A methionine near the target's N-terminus sat at the heart of the site, surrounded by framework and loop residues of a 118-residue nanobody. The target was a putative 4-hydroxy-4-methyl-2-oxoglutarate aldolase from Pseudomonadota. Every structure and outcome here came from computation, and none was measured in an assay.

Target sequence: MDKRMMNKTLTNIRRRLLALDTAAVSDALDSIYIAGGIPGIKPQVAGRKIAGPAFTVQYEAYEPEKNTFMNAGTYIDEVPEGAIIVVDNQGREDCTSWGNILTTKALQKKIAGTVIHGSARDIADIRNMNYPLFAANIFMVSGKNRARVRAVQCGLEISGVKIEPGDWIMGDDNGVVAIPRDRLMEVVLLAENVEKTEHQILGSINEGTRLEDARRTLGYAAPWGLKG

Starting nanobody: EVQLVESGGGLVQPGGSLRLSCAASGYTSSILAMGWYRQAPGKGREFVAAIIPLGELDYADSVKGRFTISRDNSKNTVYLQMNSLRAEDTAVYYCAAERFTRGLIAYWGQGTQVTVSS

Predicted complex (target, then binder):
Amino acid sequence: MDKRMMNKTLTNIRRRLLALDTAAVSDALDSIYIAGGIPGIKPQVAGRKIAGPAFTVQYEAYEPEKNTFMNAGTYIDEVPEGAIIVVDNQGREDCTSWGNILTTKALQKKIAGTVIHGSARDIADIRNMNYPLFAANIFMVSGKNRARVRAVQCGLEISGVKIEPGDWIMGDDNGVVAIPRDRLMEVVLLAENVEKTEHQILGSINEGTRLEDARRTLGYAAPWGLKG
Amino acid sequence: EVQLVESGGGLVQPGGSLRLSCAASGYTSSILAMGWYRQAPGKGREFVAAIIPLGELDYADSVKGRFTISRDNSKNTVYLQMNSLRAEDTAVYYCAAERFTRGLIAYWGQGTQVTVSS
């Protein structure tokens, strides 16, 4: 089937988000009472900005008696181009769920980035490959025989933030924010307005206007939901 | 759930014009993009034209300059104005709309026949 319309739609959304930052998106989410910022997850490659739909991966502790499959990242073969892999390994610091092999495959598949609630390894190589990785920790210990994939494309809860498959993930040097998929365009439009207002405030300040007066005039201090 | 209803198809001579309409109903506020595909006898379904978010327009090369896509947001309706029709434009024309759920999902109308024949 010809996918031209779908590809153009995704490219448009990604382009608009990449023109914003996580701060503007976070403010937009606040204005509709959604907590989207994910505490504790930090950029591991400076200067990279990402946006894309979440492909979720839930890890669990390895249980030898379950006679179940390995801790390999074979799920990555099913991840579509432009997606962001979101891994929940419960914030574990004692083993890793991402490294060089998965990074190499992700680059080949043009995956937009990876977010780890847990630890990753091979950080020097990942930085040299310039792959946009966001993680809670960096460590060296393999996940083999310590953690395994329990499910993919399932609901996650990371640091109190709920993430469903297909929710959009945005990341920059501030960190990571999640956007509910059913509110996506609303959030984009609100975030674009946030940036417009901030640009106007900065313009007024650069012309000598007092900060309090610029904010009052442009409605920055208005309660959430009163102005877009 | 989005439902799409096409209208405006018919028989027309080469060089003539037709205007197709597609009315969307149901959960229309979440529609990201709308457009048209067509399927000629013995061929696969091919892209014709679309309105992408922020009003960006996209046209297949084979129809550019002859077809115009537009939207009336007050009626949740998209139009395809087809001018300078050729025999090669003969096809069933399908309206498509896209929503984002777990991934990008397309909804399709039932199709409307356009026949360009002398």

That methionine was Met5. Numbering runs sequentially along each chain, not by an antibody scheme. Mutated residues belong to the binder, and the partners they touch belong to the target.

The first variant was Leu54Ile + Ala96Gly. In CDR2, Leu54 had rested against target Arg16, and in CDR3, Ala96 against Met5. Predicted affinity showed a large loss. No reliable pose emerged, so any explanation was tentative: isoleucine branches closer to the backbone, and glycine removes a methyl from beside Met5.

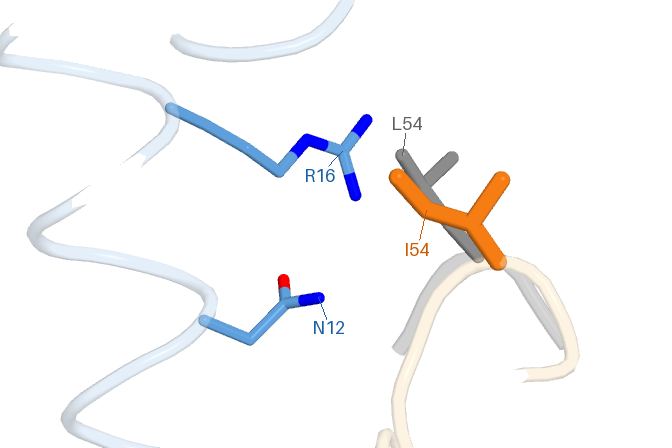
Leu54Ile near target Asn12 and Arg16, with the old side chain gray, the new one orange and target residues blue. In every panel, a dashed line is a polar contact in that particular model; the text goes by what most predictions agree on, which may be fewer bonds.

Ala50Leu + Pro53Leu + Tyr59Val + Leu104Ile altered residues lining the target's N-terminal helix. Ala50 had touched Met5, Pro53 Thr9 and Asn12, and Leu104 Met6, Thr9 and Leu10; the backbones of Pro53 and Tyr59 hydrogen-bonded to Asn12 and Arg4, respectively. Modelled affinity fell far below the running best. The complex could not be placed with confidence, perhaps because of crowding at Met5 or a loosened CDR2.

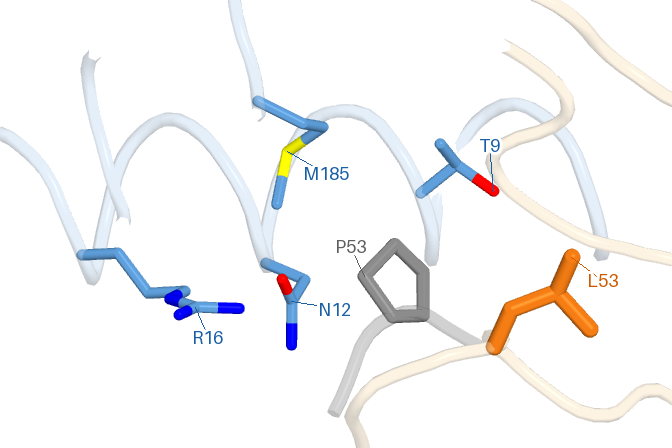
Pro53Leu laid onto the earlier pose, beside target Thr9, Asn12, Arg16 and Met185.

In Ile52Asn + Glu56Trp + Asp58Gln + Phe100Tyr, Ile52 had lain against target Lys8 and Asn12, while Glu56 and Asp58 formed salt bridges with Arg15 and Arg4. Phe100 had contacted the target's Leu10, Pro53, Gly166 and Trp168. The binder was expected to bind far less tightly. Its pose was uncertain, but removing acids that faced a basic helix was a plausible cost.

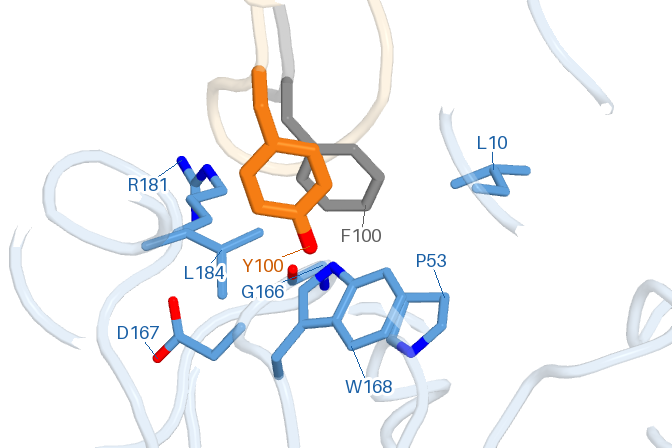
Phe100Tyr laid onto the earlier pose, among target residues including Leu10, Gly166 and Trp168.

Ala33Gly + Gly35Asp changed CDR1 residues that only grazed target Met5 and, for Ala33, Thr9. The pair was a large predicted setback, with no dependable pose. Such light contacts explained little, though aspartate may have buried a charge beside the methionine.

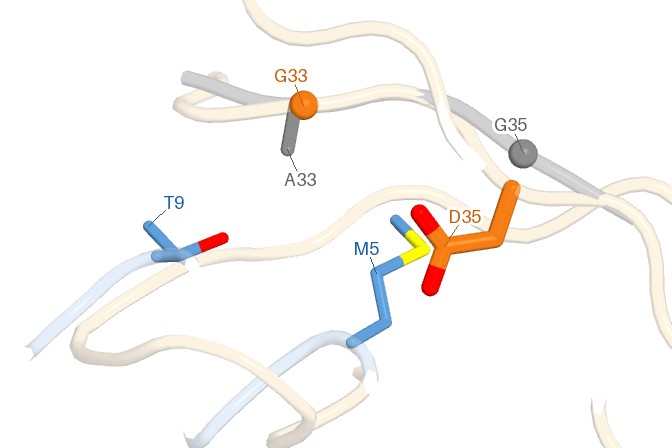
Ala33Gly + Gly35Asp laid onto the earlier pose, near target Met5 and Thr9.

Ile52Ser + Leu54Met returned to the CDR2 residues covering target Lys8, Asn12 and Arg16. The computed result was a large loss of affinity. Again no pose was convincing; a small polar serine may have left the hydrocarbon stem of Lys8 uncovered.

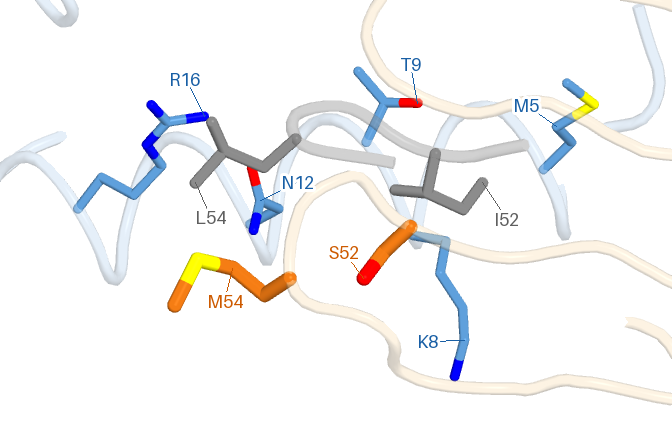
Ile52Ser + Leu54Met, with target Lys8, Asn12 and Arg16 among the residues drawn.

Thr101Glu + Gly103Thr lay in CDR3, where Thr101 had brushed target Pro165, Gly166 and Arg181, and Gly103 had no lasting partner. Predicted affinity improved over the running best, and both mutations were kept. Glu101 made a backbone hydrogen bond to Arg181, while Thr103 remained uninvolved. That bond needed no particular side chain, so the pair may have acted through loop shape.

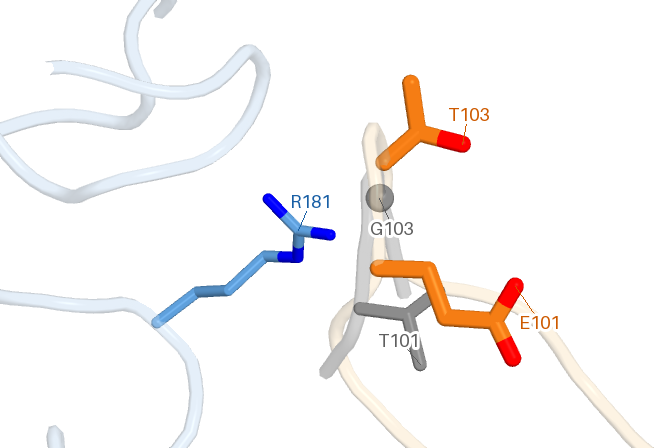
Thr101Glu + Gly103Thr, shown with target Arg181.

Next came Leu54Phe + Ile105Tyr. Leu54 by now reached target Arg16, Met185 and Leu189, and Ile105 skimmed Met6. The binder was expected to bind much more tightly, and this became the running best. Phe54 retained those partners and added Asn12, Ile13 and Val188, whereas Tyr105 stayed peripheral. Binder Leu32 and Pro53 also reached Ile13, and Arg99 paired with target Asp182. The ring probably filled the largely hydrophobic groove between two helices better than leucine had.

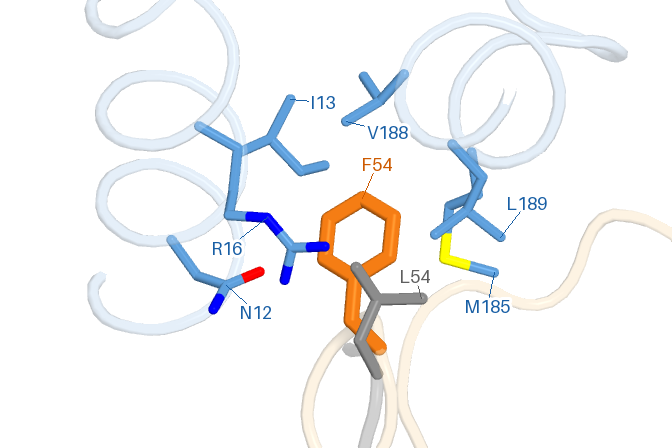
Leu54Phe among target Asn12, Ile13, Arg16, Met185, Val188 and Leu189.

With Ala33Ser + Arg102Pro, the outgoing alanine had lightly met target Met5 and Thr9, and the arginine had leaned on Pro165. The change was about neutral for predicted binding and was not adopted. Ser33 settled against Met5 and hydrogen-bonded to Thr9, and Pro102 made a backbone hydrogen bond to Arg181. Losses elsewhere, including binder Arg99's salt bridge, may have cancelled these gains.

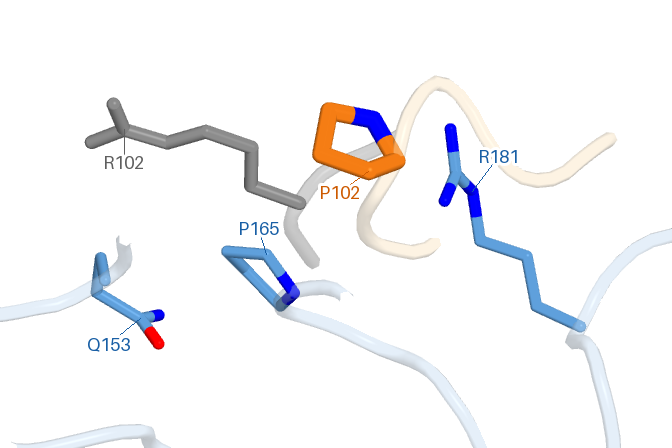
Arg102Pro near target Gln153, Pro165 and Arg181.

Met34Thr + Ile52Leu + Glu98Leu + Phe100Pro spanned all three loops. Met34 had grazed target Met5, and Ile52 had covered Lys8 and Asn12. Glu98 had lain on Met5 and Met6, hydrogen-bonding to Thr9 and the Met6 backbone; Phe100 had touched Leu10, Pro53, Trp168, Arg181 and Leu184. Predicted affinity showed a gain, and all four were carried forward. Thr34 stayed marginal, Leu52 held Lys8, and Leu98 nestled against Met5, Met6 and Thr9. Pro100 kept only Arg181, including the existing backbone hydrogen bond. Leucine may have suited the methionines better than a charge did, and proline may have stiffened CDR3, but neither was tested alone.

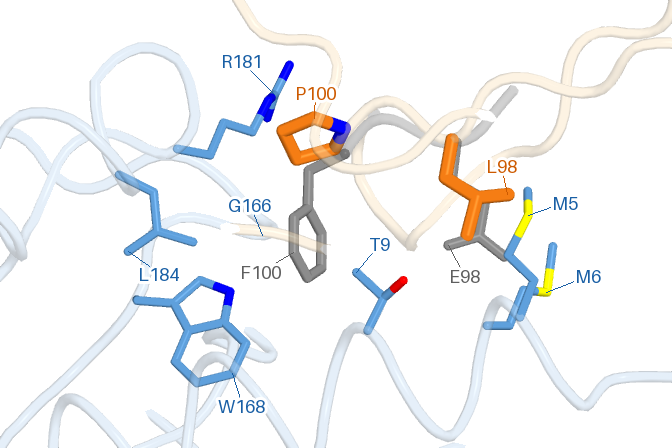
Phe100Pro + Glu98Leu, with target Met5, Met6, Thr9, Trp168 and Arg181 among the residues drawn.

In Tyr27Arg + Asp58Gln + Ala96Trp + Glu101Gln, Tyr27 had hydrogen-bonded to target Asp182, and Asp58 had formed salt bridges with Arg4 and Lys8. Ala96 had been in faint contact with Met5, and Glu101 with Pro165, Gly166 and Arg181. Modelled affinity diminished versus the running best. Arg27 paired with Asp182 and Trp96 reached Met1 and Met5, but Gln58 held only a hydrogen bond to Lys8, and binder Tyr37 lost Met5 and its bond to Asp2. Lost charge pairing and crowding by tryptophan were both plausible causes.

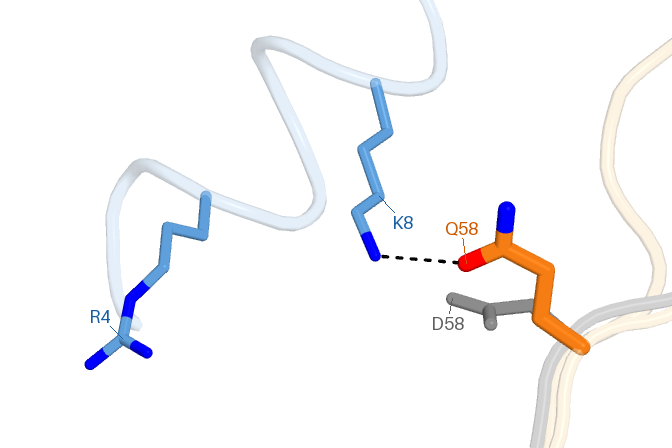
Asp58Gln beside target Arg4 and Lys8.

Ile31Thr + Leu32Tyr + Leu52Phe + Tyr59Thr followed. Ile31 had brushed target Met185, Leu32 had sat against Thr9, Ile13 and Met185, Leu52 had covered Lys8, and Tyr59's backbone had bonded to Arg4. The binder was expected to bind far less tightly. No trustworthy pose was found; the new rings may have been too bulky where leucines had fitted.

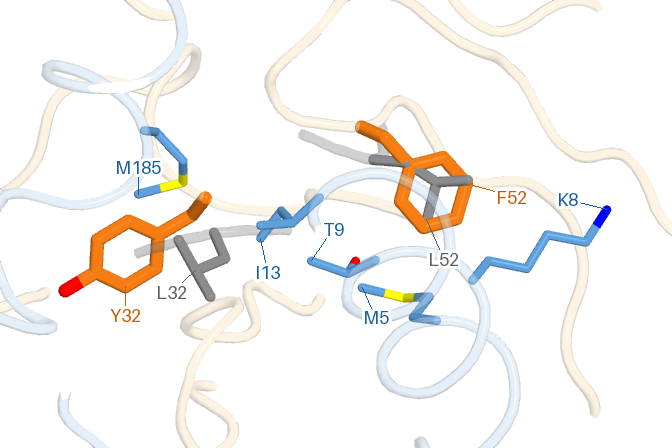
Leu52Phe + Leu32Tyr near target Met5, Lys8, Thr9, Ile13 and Met185.

Pro53Asn + Leu104Glu replaced a proline touching target Thr9, Asn12, Ile13 and Met185, and a leucine touching Met6, Thr9 and Leu10. It was a major setback for predicted binding. Asn53 kept only Met185, losing the backbone bond to Asn12, and Glu104 merely grazed Met6. Polar side chains seemed poorly matched to this mostly nonpolar helix face.

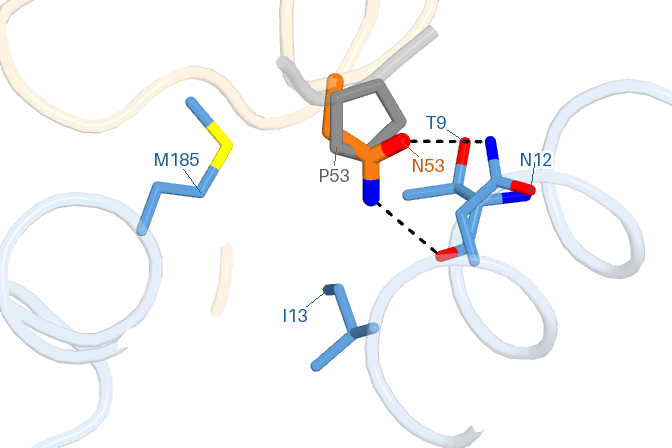
Pro53Asn beside target Thr9, Asn12, Ile13 and Met185.

In Arg99Tyr + Pro100Val, the arginine had formed a salt bridge with target Asp182, and the proline's backbone had bonded to Arg181. The prediction was a loss of affinity. Tyr99 found no stable partner, and Val100 touched Arg181 without the hydrogen bond, so CDR3 had probably lost its polar anchoring on this loop.

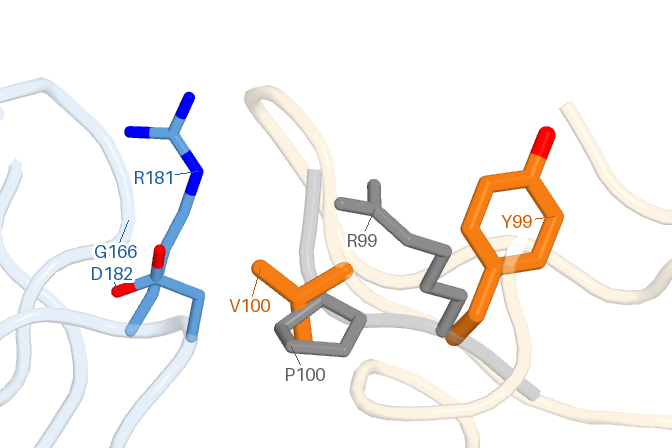
Pro100Val + Arg99Tyr near target Gly166, Arg181 and Asp182.

Pro53Asn + Phe54Leu changed the proline lying along the N-terminal helix and the ring resting on target Arg16, Met185, Val188 and Leu189. Computed affinity dropped below the running best. Asn53 again kept only Met185, and Leu54 gained a backbone bond to Arg16 but missed Val188, suggesting a less filled groove. The milder loss than with Pro53Asn + Leu104Glu hinted that Glu104 had been costly in itself.

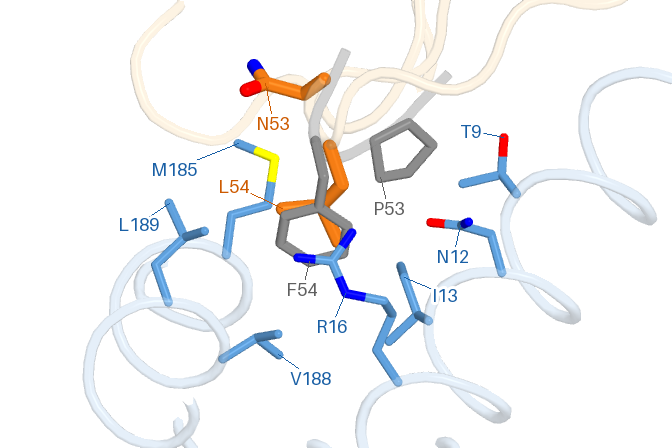
Phe54Leu + Pro53Asn, with target Asn12, Ile13, Arg16, Met185 and Val188 among the residues drawn.

The best design overall carried Met34Thr + Ile52Leu + Leu54Phe + Glu98Leu + Phe100Pro + Thr101Glu + Gly103Thr + Ile105Tyr. It was predicted to bind far better than the start, with a confidently modelled interface.

Final nanobody: EVQLVESGGGLVQPGGSLRLSCAASGYTSSILATGWYRQAPGKGREFVAAILPFGELDYADSVKGRFTISRDNSKNTVYLQMNSLRAEDTAVYYCAALRPERTLYAYWGQGTQVTVSS

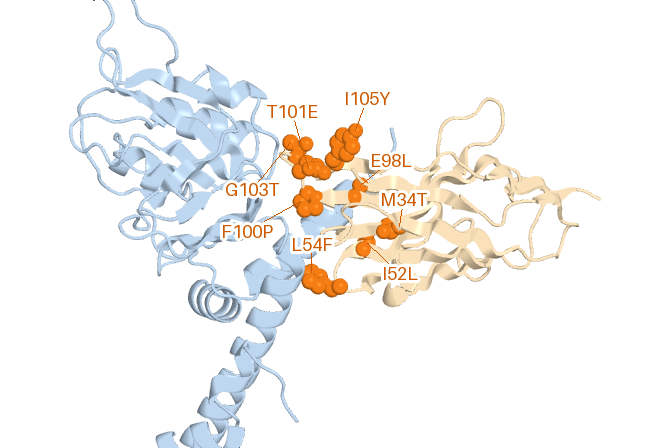
The whole final complex, target pale blue and binder pale orange, with side chains that differ from the start as orange spheres.

Although mutations were only tested in groups, the predictions favored a nonpolar core: binder Leu98 and Leu104 over the target's Met5, Met6, Thr9 and Leu10 patch, Leu32 and Pro53 against Ile13, and Phe54 reaching Met185, Val188 and Leu189. Around it, they favored an aliphatic residue at binder position 52 over target Lys8, acids at 56 and 58 facing Arg15, Arg4 and Lys8, Arg99 opposite Asp182, and Pro100 with its backbone bonded to Arg181. They argued against variants that put bulk or charge beside Met5 at binder positions 35, 50 or 96, rings at 32 and 52, or polar side chains at 52, 53 or 104, and against those that gave up the salt bridges to the basic helix.